Q: The target is a DUF3509 domain-containing protein from Deinococcus: MDMATFRHQVELADFPAGVEVSAHPEGQGWRLRAQGGSGGLELLLTDGAADMYGDAPAVSAALSQLRRQALAGLPDAHPDGTLERLVFVAD

The starting minibinder is: SPPRELEERRTIGGRRARARHALYDDGIVNVVIALGPDQPDDAATQAAFDEFVDDVAADLPVLGFDVDEPIDRERARALVRARRRPQ

The predicted pose of the binder on its target:
């Protein structure tokens, strides 16, 4: 995933104020993260999923899901500091 | 050719829900969504499963696909079918 494309898609997604969005490499894909207040949510987007639907559409759909959750209220972090995680995985 | 496959996963009521996409060469995608292995036994679990189905259906247009209506829904299973929009 190209970070310039990612930043562009985050801008288009229009996240609520106070929600920070980032992407971190993880194995054969990317861990997308939305954080705000005392909580956050992560989404694992694999390279295979991006190959299936195209980089821009896949990132856009993943961000749309994170945005819906941010509007509904991000879950609190777990006691060990980790965040709740959603998964997009290709077989 | 066999379809390309993708699986979305979510925890609902302590149970795994899965949405398996199958994308065919003709631009049709079928998404089979299931809460397994047991059916929902309370309203909150049912509502969360229905929300997962709605989320899948909302994401397909973002992925470039028009969702066929109506969505075939049951308590613990759904089928979402969609067609790639013409370029």

A: All structures and binding effects discussed here are predicted, not measured.

Q: How does the first step, E7D/H21V/V29Y, change affinity for the target?

A: It probably lowers it sharply, and no reliable complex is predicted. In the starting binder, Glu7 pairs backbones with target Val89, while His21 hydrogen-bonds to and rests against target Tyr53, which binder Val29 grazes. Valine cannot replace that histidine's hydrogen bond, though any of these mutations could be responsible.

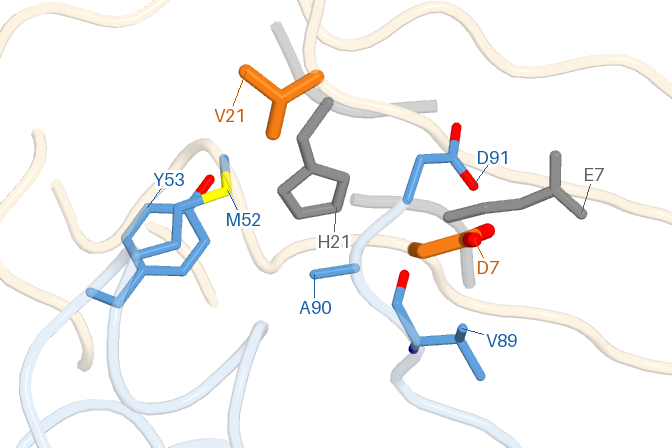
E7D/H21V overlaid on the earlier pose, with old side chains gray, new ones orange, and target residues including Tyr53 and Val89 blue. In every panel, a dashed line is a polar contact in that particular model; the text goes by what most predictions agree on, which may be fewer bonds.

Q: Does R4Y/R9M weaken binding?

A: Yes, greatly, by prediction, leaving the binder's placement uncertain. Binder Arg4 normally lies against target Met52 and hydrogen-bonds to the Asp51 backbone, a bond tyrosine may not reproduce. Binder Arg9, which pairs backbones with target Val87, changes too, so the cause stays open.

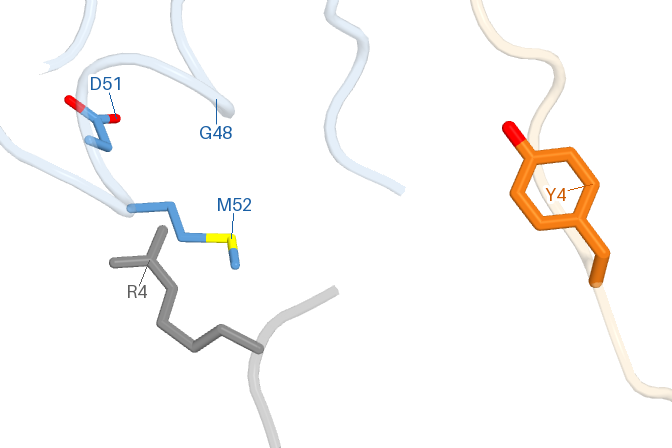
R4Y overlaid on the earlier pose, near target Asp51 and Met52.

Q: Where does R4N/R9F stand relative to the working design, still the starting sequence?

A: Behind it in predicted binding. Binder Phe9 preserves the contacts with target Val87, and binder Asn4 still touches target Met52. The bond to the target's Asp51 backbone disappears, plausibly because asparagine is too short.

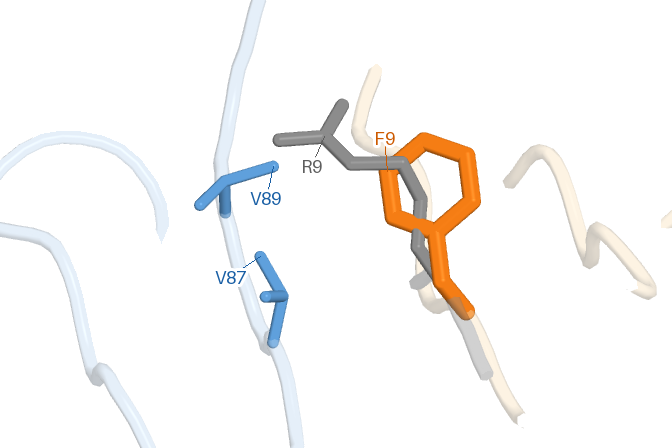
R9F beside target Val87 and Val89.

Q: How would binding shift with L6I/R10L?

A: It would likely weaken. Binder Ile6 keeps leucine's contacts with target Ala49, Met52, Tyr53 and Phe88, adding Val89 and Ala90. Binder Leu10 meets target Leu86 but gives up arginine's hydrogen bond to Gln65. The added nonpolar contact apparently does not compensate.

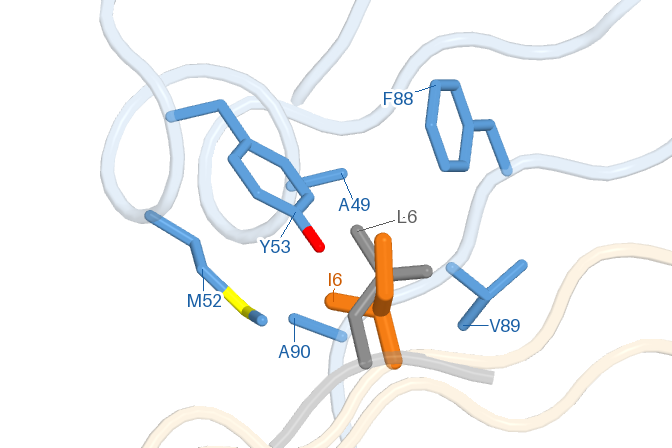
L6I among target Met52, Tyr53 and Phe88.

Q: How does R10A alone change affinity?

A: It probably lowers it. Alanine only grazes target Leu86, and target Gln65 loses its hydrogen bonds with binder Arg10 and Asp59. This suggests the long, polar arginine supports a network around that glutamine.

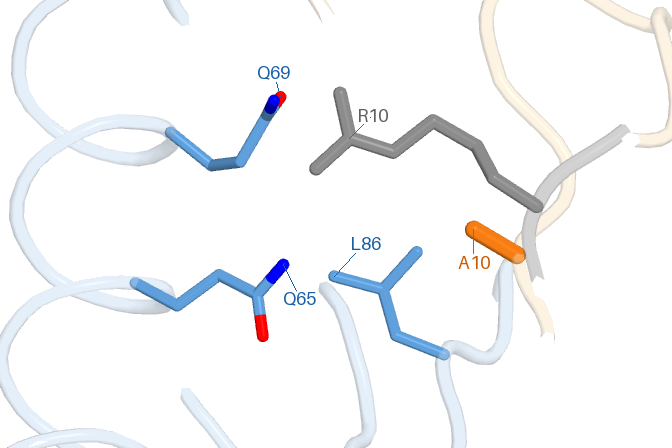
R10A near target Gln65 and Leu86.

Q: Does E5Q weaken binding?

A: Yes, the predicted loss is large, with no dependable bound structure. Binder Glu5 pairs backbones with target Asp91 despite their like charges. Neutral glutamine should ease that repulsion, so the contacts do not explain this result.

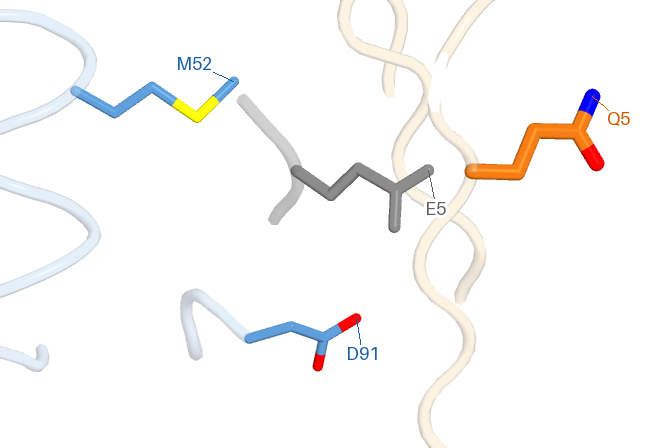
E5Q overlaid on the earlier pose, near target Met52 and Asp91.

Q: Where does L6W/L23F/V62I stand against the working design?

A: Far behind in the predictions, without a convincing docking. Binder Leu6 and Leu23 both lean on target Met52, and binder Val62 on target Ser60 and Ala61. Every replacement is larger, and the aromatic rings may crowd the Met52 patch, although no mutation is isolated.

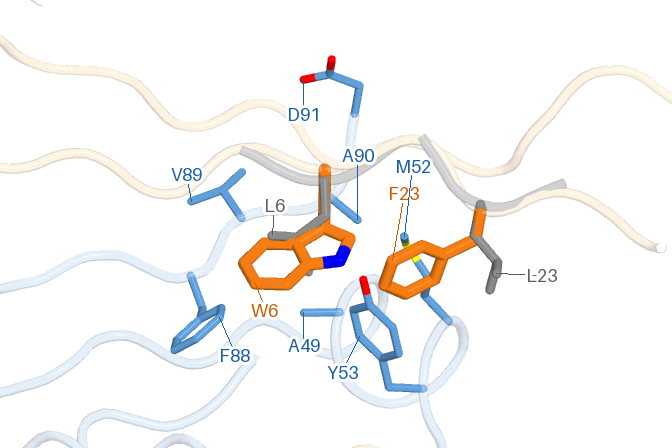
L6W/L23F overlaid on the earlier pose, around target Met52, Tyr53 and Phe88.

Q: How would binding shift with E8K/R9G?

A: It would likely weaken greatly, and the complex becomes uncertain. Binder Glu8 normally rests on target Phe88, beside the pairing of binder Arg9 with target Val87. Flexible glycine could loosen this strand, and the charge reversal may contribute.

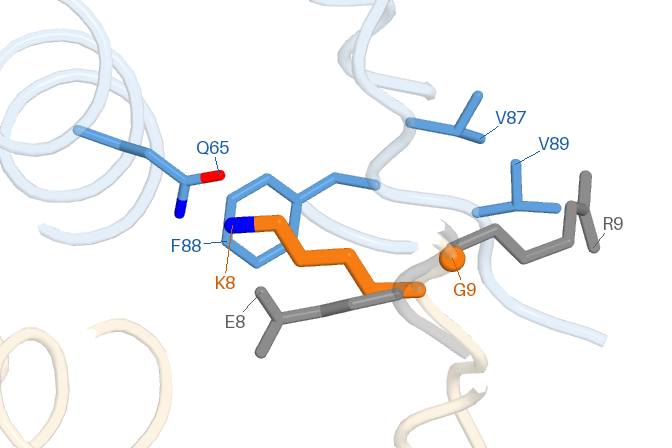
E8K/R9G overlaid on the earlier pose, along target Val87 and Phe88.

Q: What does F65R do to affinity?

A: It probably lowers it sharply, with no trustworthy pose remaining. Phe65, on the binder's fourth strand, sits against target Tyr53. A charged arginine is presumably a poor substitute for that aromatic packing.

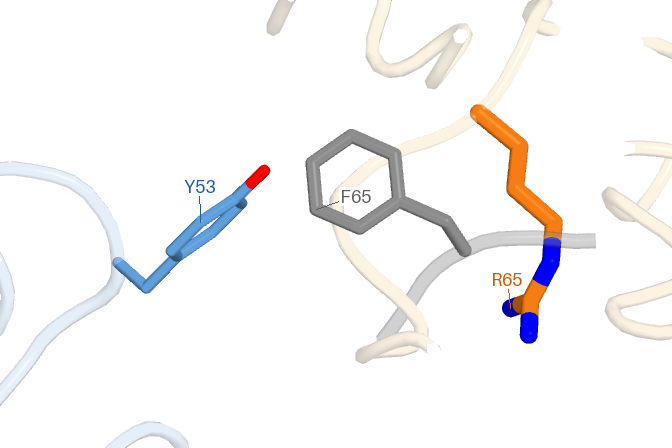
F65R overlaid on the earlier pose, beside target Tyr53.

Q: Does R4E weaken binding?

A: Yes, severely in the prediction, which cannot place the binder reliably. Glutamate cannot donate binder Arg4's hydrogen bond to the target's Asp51 backbone, and may also repel that aspartate.

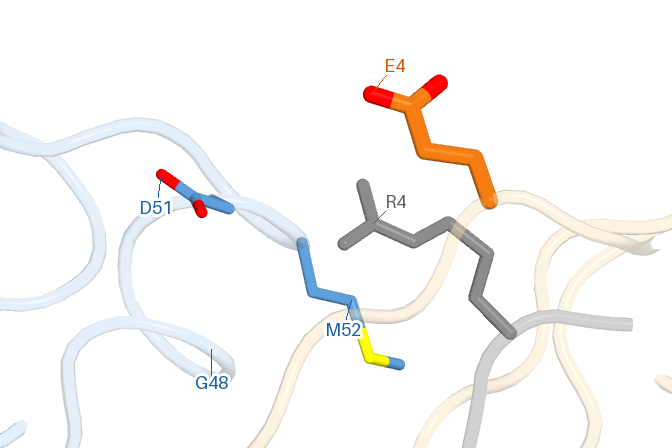
R4E overlaid on the earlier pose, near target Asp51 and Met52.

Q: Where does R10M/D59E/L63Y stand?

A: Far behind the working design in predicted binding. Binder Met10 and Glu59 lack the earlier hydrogen bonds to target Gln65, and Glu59 touches target Ala61 instead of forming a salt bridge with Arg68. Binder Tyr63 retains leucine's contacts with target Tyr53, Pro57 and Ala61, but binder Leu6 loses Tyr53. Both polar and packing losses could matter.

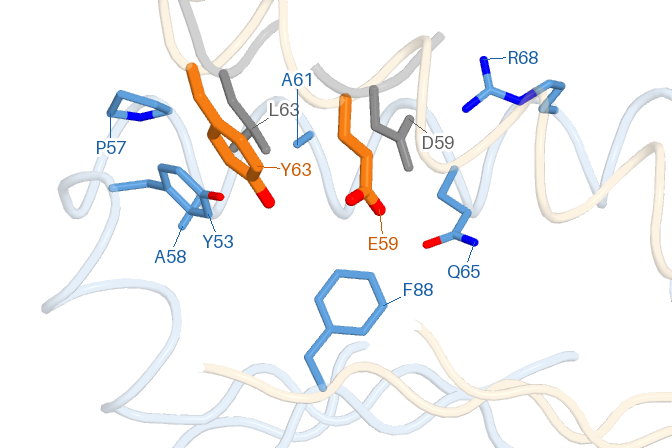
L63Y and D59E facing target Tyr53, Ala61, Gln65 and Arg68.

Q: How would binding shift with D59N/V62I/D68E?

A: It would probably strengthen, and this becomes the working design. On the binder's helix, Asn59 hydrogen-bonds to target Arg68 and touches Ala61, replacing aspartate's salt bridge and Gln65 bond. Binder Ile62 offers more nonpolar surface to target Ser60 and Ala61, while Glu68, in a binder loop, makes no steady contact. The helix may fit more closely, but no single mutation can be credited.

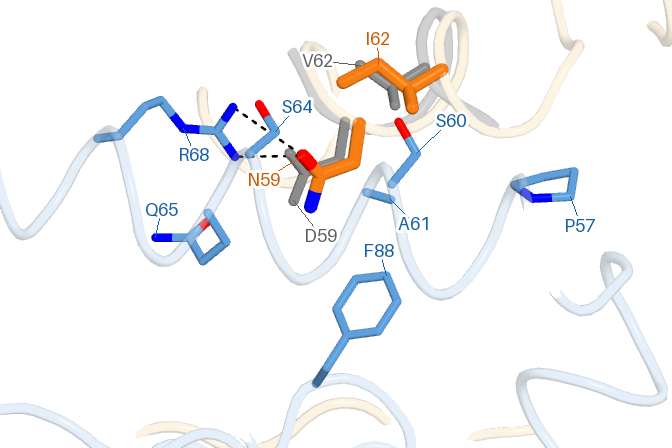
D59N/V62I facing target Ser60, Ala61 and Arg68.

Q: How does E5R/T11N change affinity?

A: It probably lowers it greatly, leaving no credible complex. Binder Glu5 now only brushes target Asp91, and binder Thr11 has no lasting contact, so the contacts explain little. Losing threonine, which favors strands, might unsettle the binder's first strand.

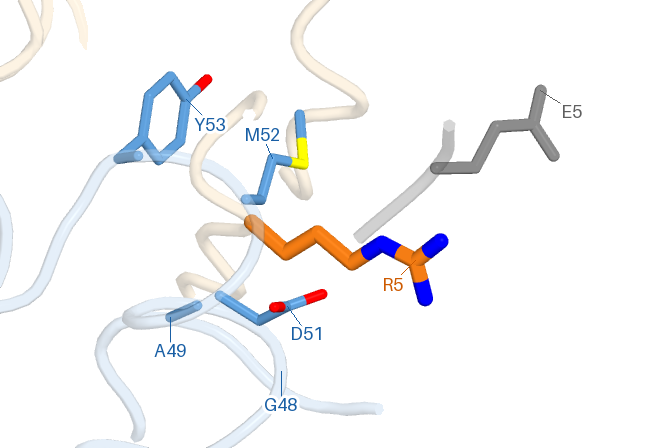
E5R overlaid on the earlier pose, near target Asp51 and Met52.

Q: Does E8K/A58M weaken binding?

A: Yes, it is predicted to. Binder Met58 packs against target Arg68, which alanine hardly reaches. However, binder Lys8 leaves target Phe88 and bonds to the Val87 and Val89 backbones, while binder Arg9 loses its Val87 pairing. The strand seems to slip out of alignment.

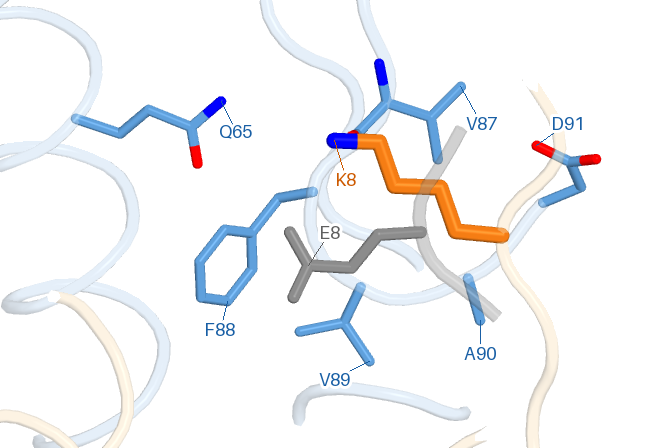
E8K beside target Val87, Phe88 and Val89.

Q: Where does E5R/L79R stand relative to the working design?

A: Ahead in predicted binding, so both mutations carry forward. Binder Arg5 pairs backbones with target Asp91 and packs against it, where glutamate only brushes it. Binder position 79 has no steady target contact before or after. Opposite charges may help, but E5R also appears in the much poorer E5R/T11N, so the accompanying mutation evidently matters.

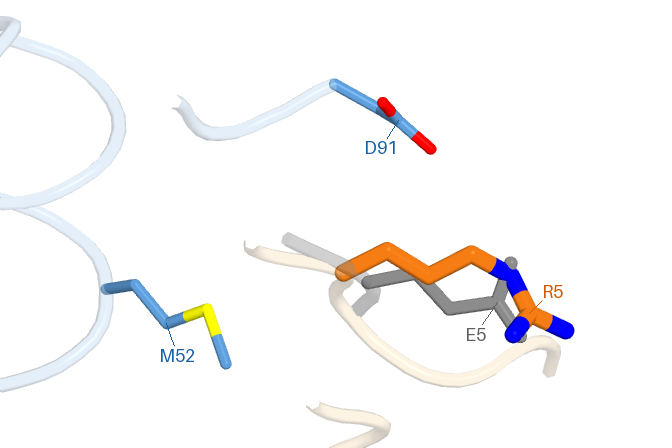
E5R near target Met52 and Asp91.

Q: How would binding shift with L6M/N59W/L63M?

A: It would likely weaken greatly. Binder Met6 adds contact with target Phe88 and Ala90, and binder Met63 keeps leucine's partners. Binder Trp59 lies on target Ala61 and Gln65 without asparagine's bond to Arg68, and binder Asp55 loses its hold on Gln65. The bulky ring may disrupt this polar patch.

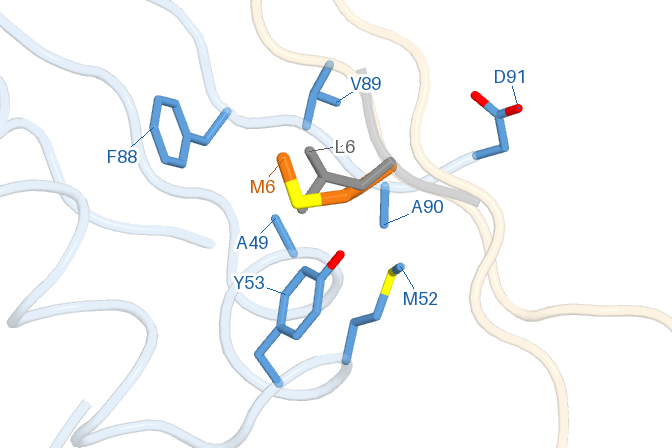
L6M among target Met52, Tyr53, Phe88 and Ala90.

Q: How does P61V change affinity?

A: It probably raises it, and the mutation joins the working design. Neither residue makes steady target contact, but removing proline may regularize the binder's helix. Elsewhere, binder Leu6 gains target Ala90 and binder Leu23 gains target Tyr53, while binder Arg5 and Asn59 shed some packing. The benefit appears indirect.

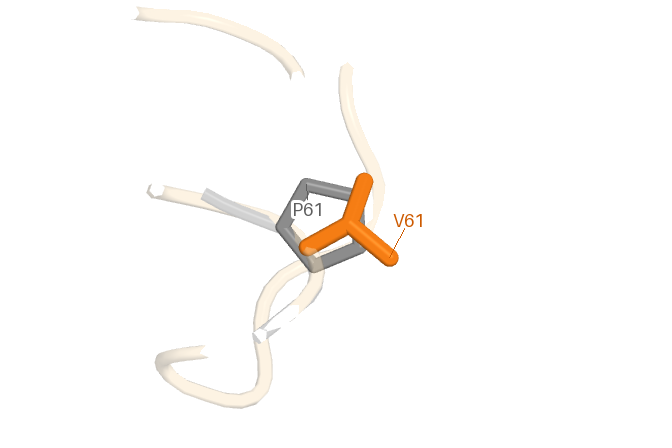
P61V, with no target residue close enough to be drawn.

Q: Does R9K/I62K weaken binding?

A: Yes, by a large predicted margin. Binder Lys9 keeps the contacts with target Val87, and binder Lys62 extends from target Ser60 and Ala61 to Ser64, while binder Leu6 loses target Ala90. Placing a charge where isoleucine packs could be costly, though this step does not separate the mutations.

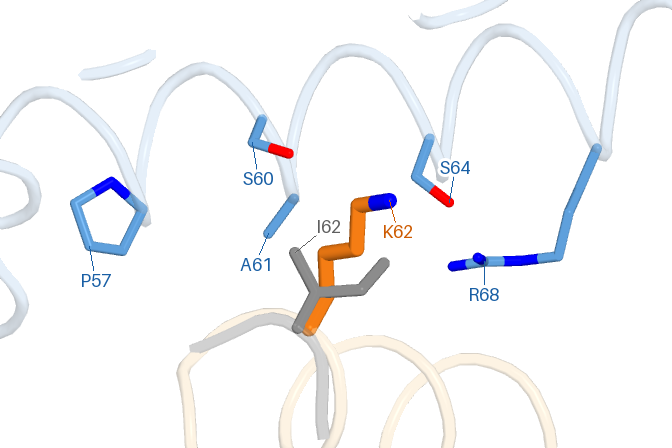
I62K facing target Ser60, Ala61 and Ser64.

Q: Where does L6I alone stand?

A: Behind the working design in predicted binding. Binder Ile6 keeps leucine's partners and adds target Val89, but binder Leu23 loses target Tyr53. Branching nearer the backbone may disturb the neighboring packing, consistent with the earlier L6I/R10L result.

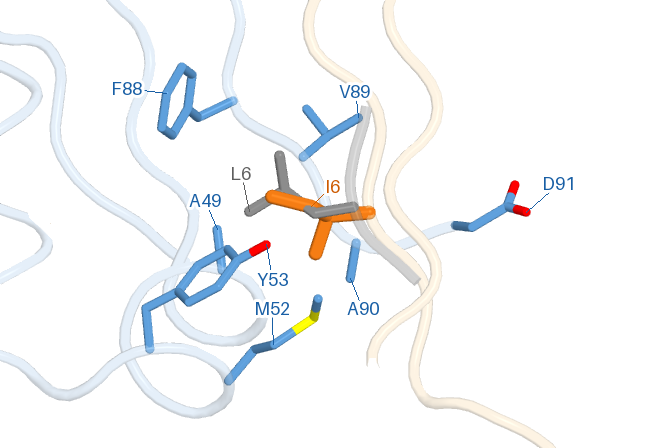
L6I among target Met52, Tyr53, Val89 and Ala90.

Q: Which design is best overall?

A: The one carrying E5R/D59N/P61V/V62I/D68E/L79R, predicted to bind far better than the start, with a confidently modelled interface: SPPRRLEERRTIGGRRARARHALYDDGIVNVVIALGPDQPDDAATQAAFDEFVDDVAANLVILGFDVEEPIDRERARARVRARRRPQ

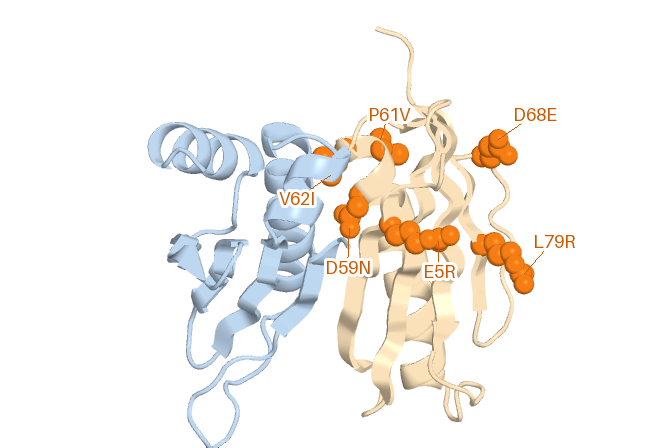
The final complex, with the target pale blue, the binder pale orange and side chains that differ from the start as orange spheres.

Q: What does this target want from a binder?

A: The predictions favor a strand whose backbone at binder positions 5, 7 and 9 pairs with target Asp91, Val89 and Val87. They favor keeping arginine at binder position 4, against target Met52, and at 10, bonding to target Gln65.

Around target Met52 and Tyr53, the preferred binder has leucines at 6, 23 and 63, an aromatic Phe65 and a hydrogen-bonding His21. Its helix presents polar Asp55 and Asn59 to the target's Gln65 and Arg68 patch, sets nonpolar Ile62 against target Ser60 and Ala61, and has valine rather than proline at 61.

The predictions argue against giving the binder glutamate at 4, glutamine at 5, isoleucine at 6, alanine at 10 or arginine at 65. Glycine at 9, lysine at 8 or 62 and tryptophan at 6 or 59 also look unfavorable, though they appear only in combinations. Added contacts tend not to improve predicted binding when strand pairing or polar bonds are lost along the way.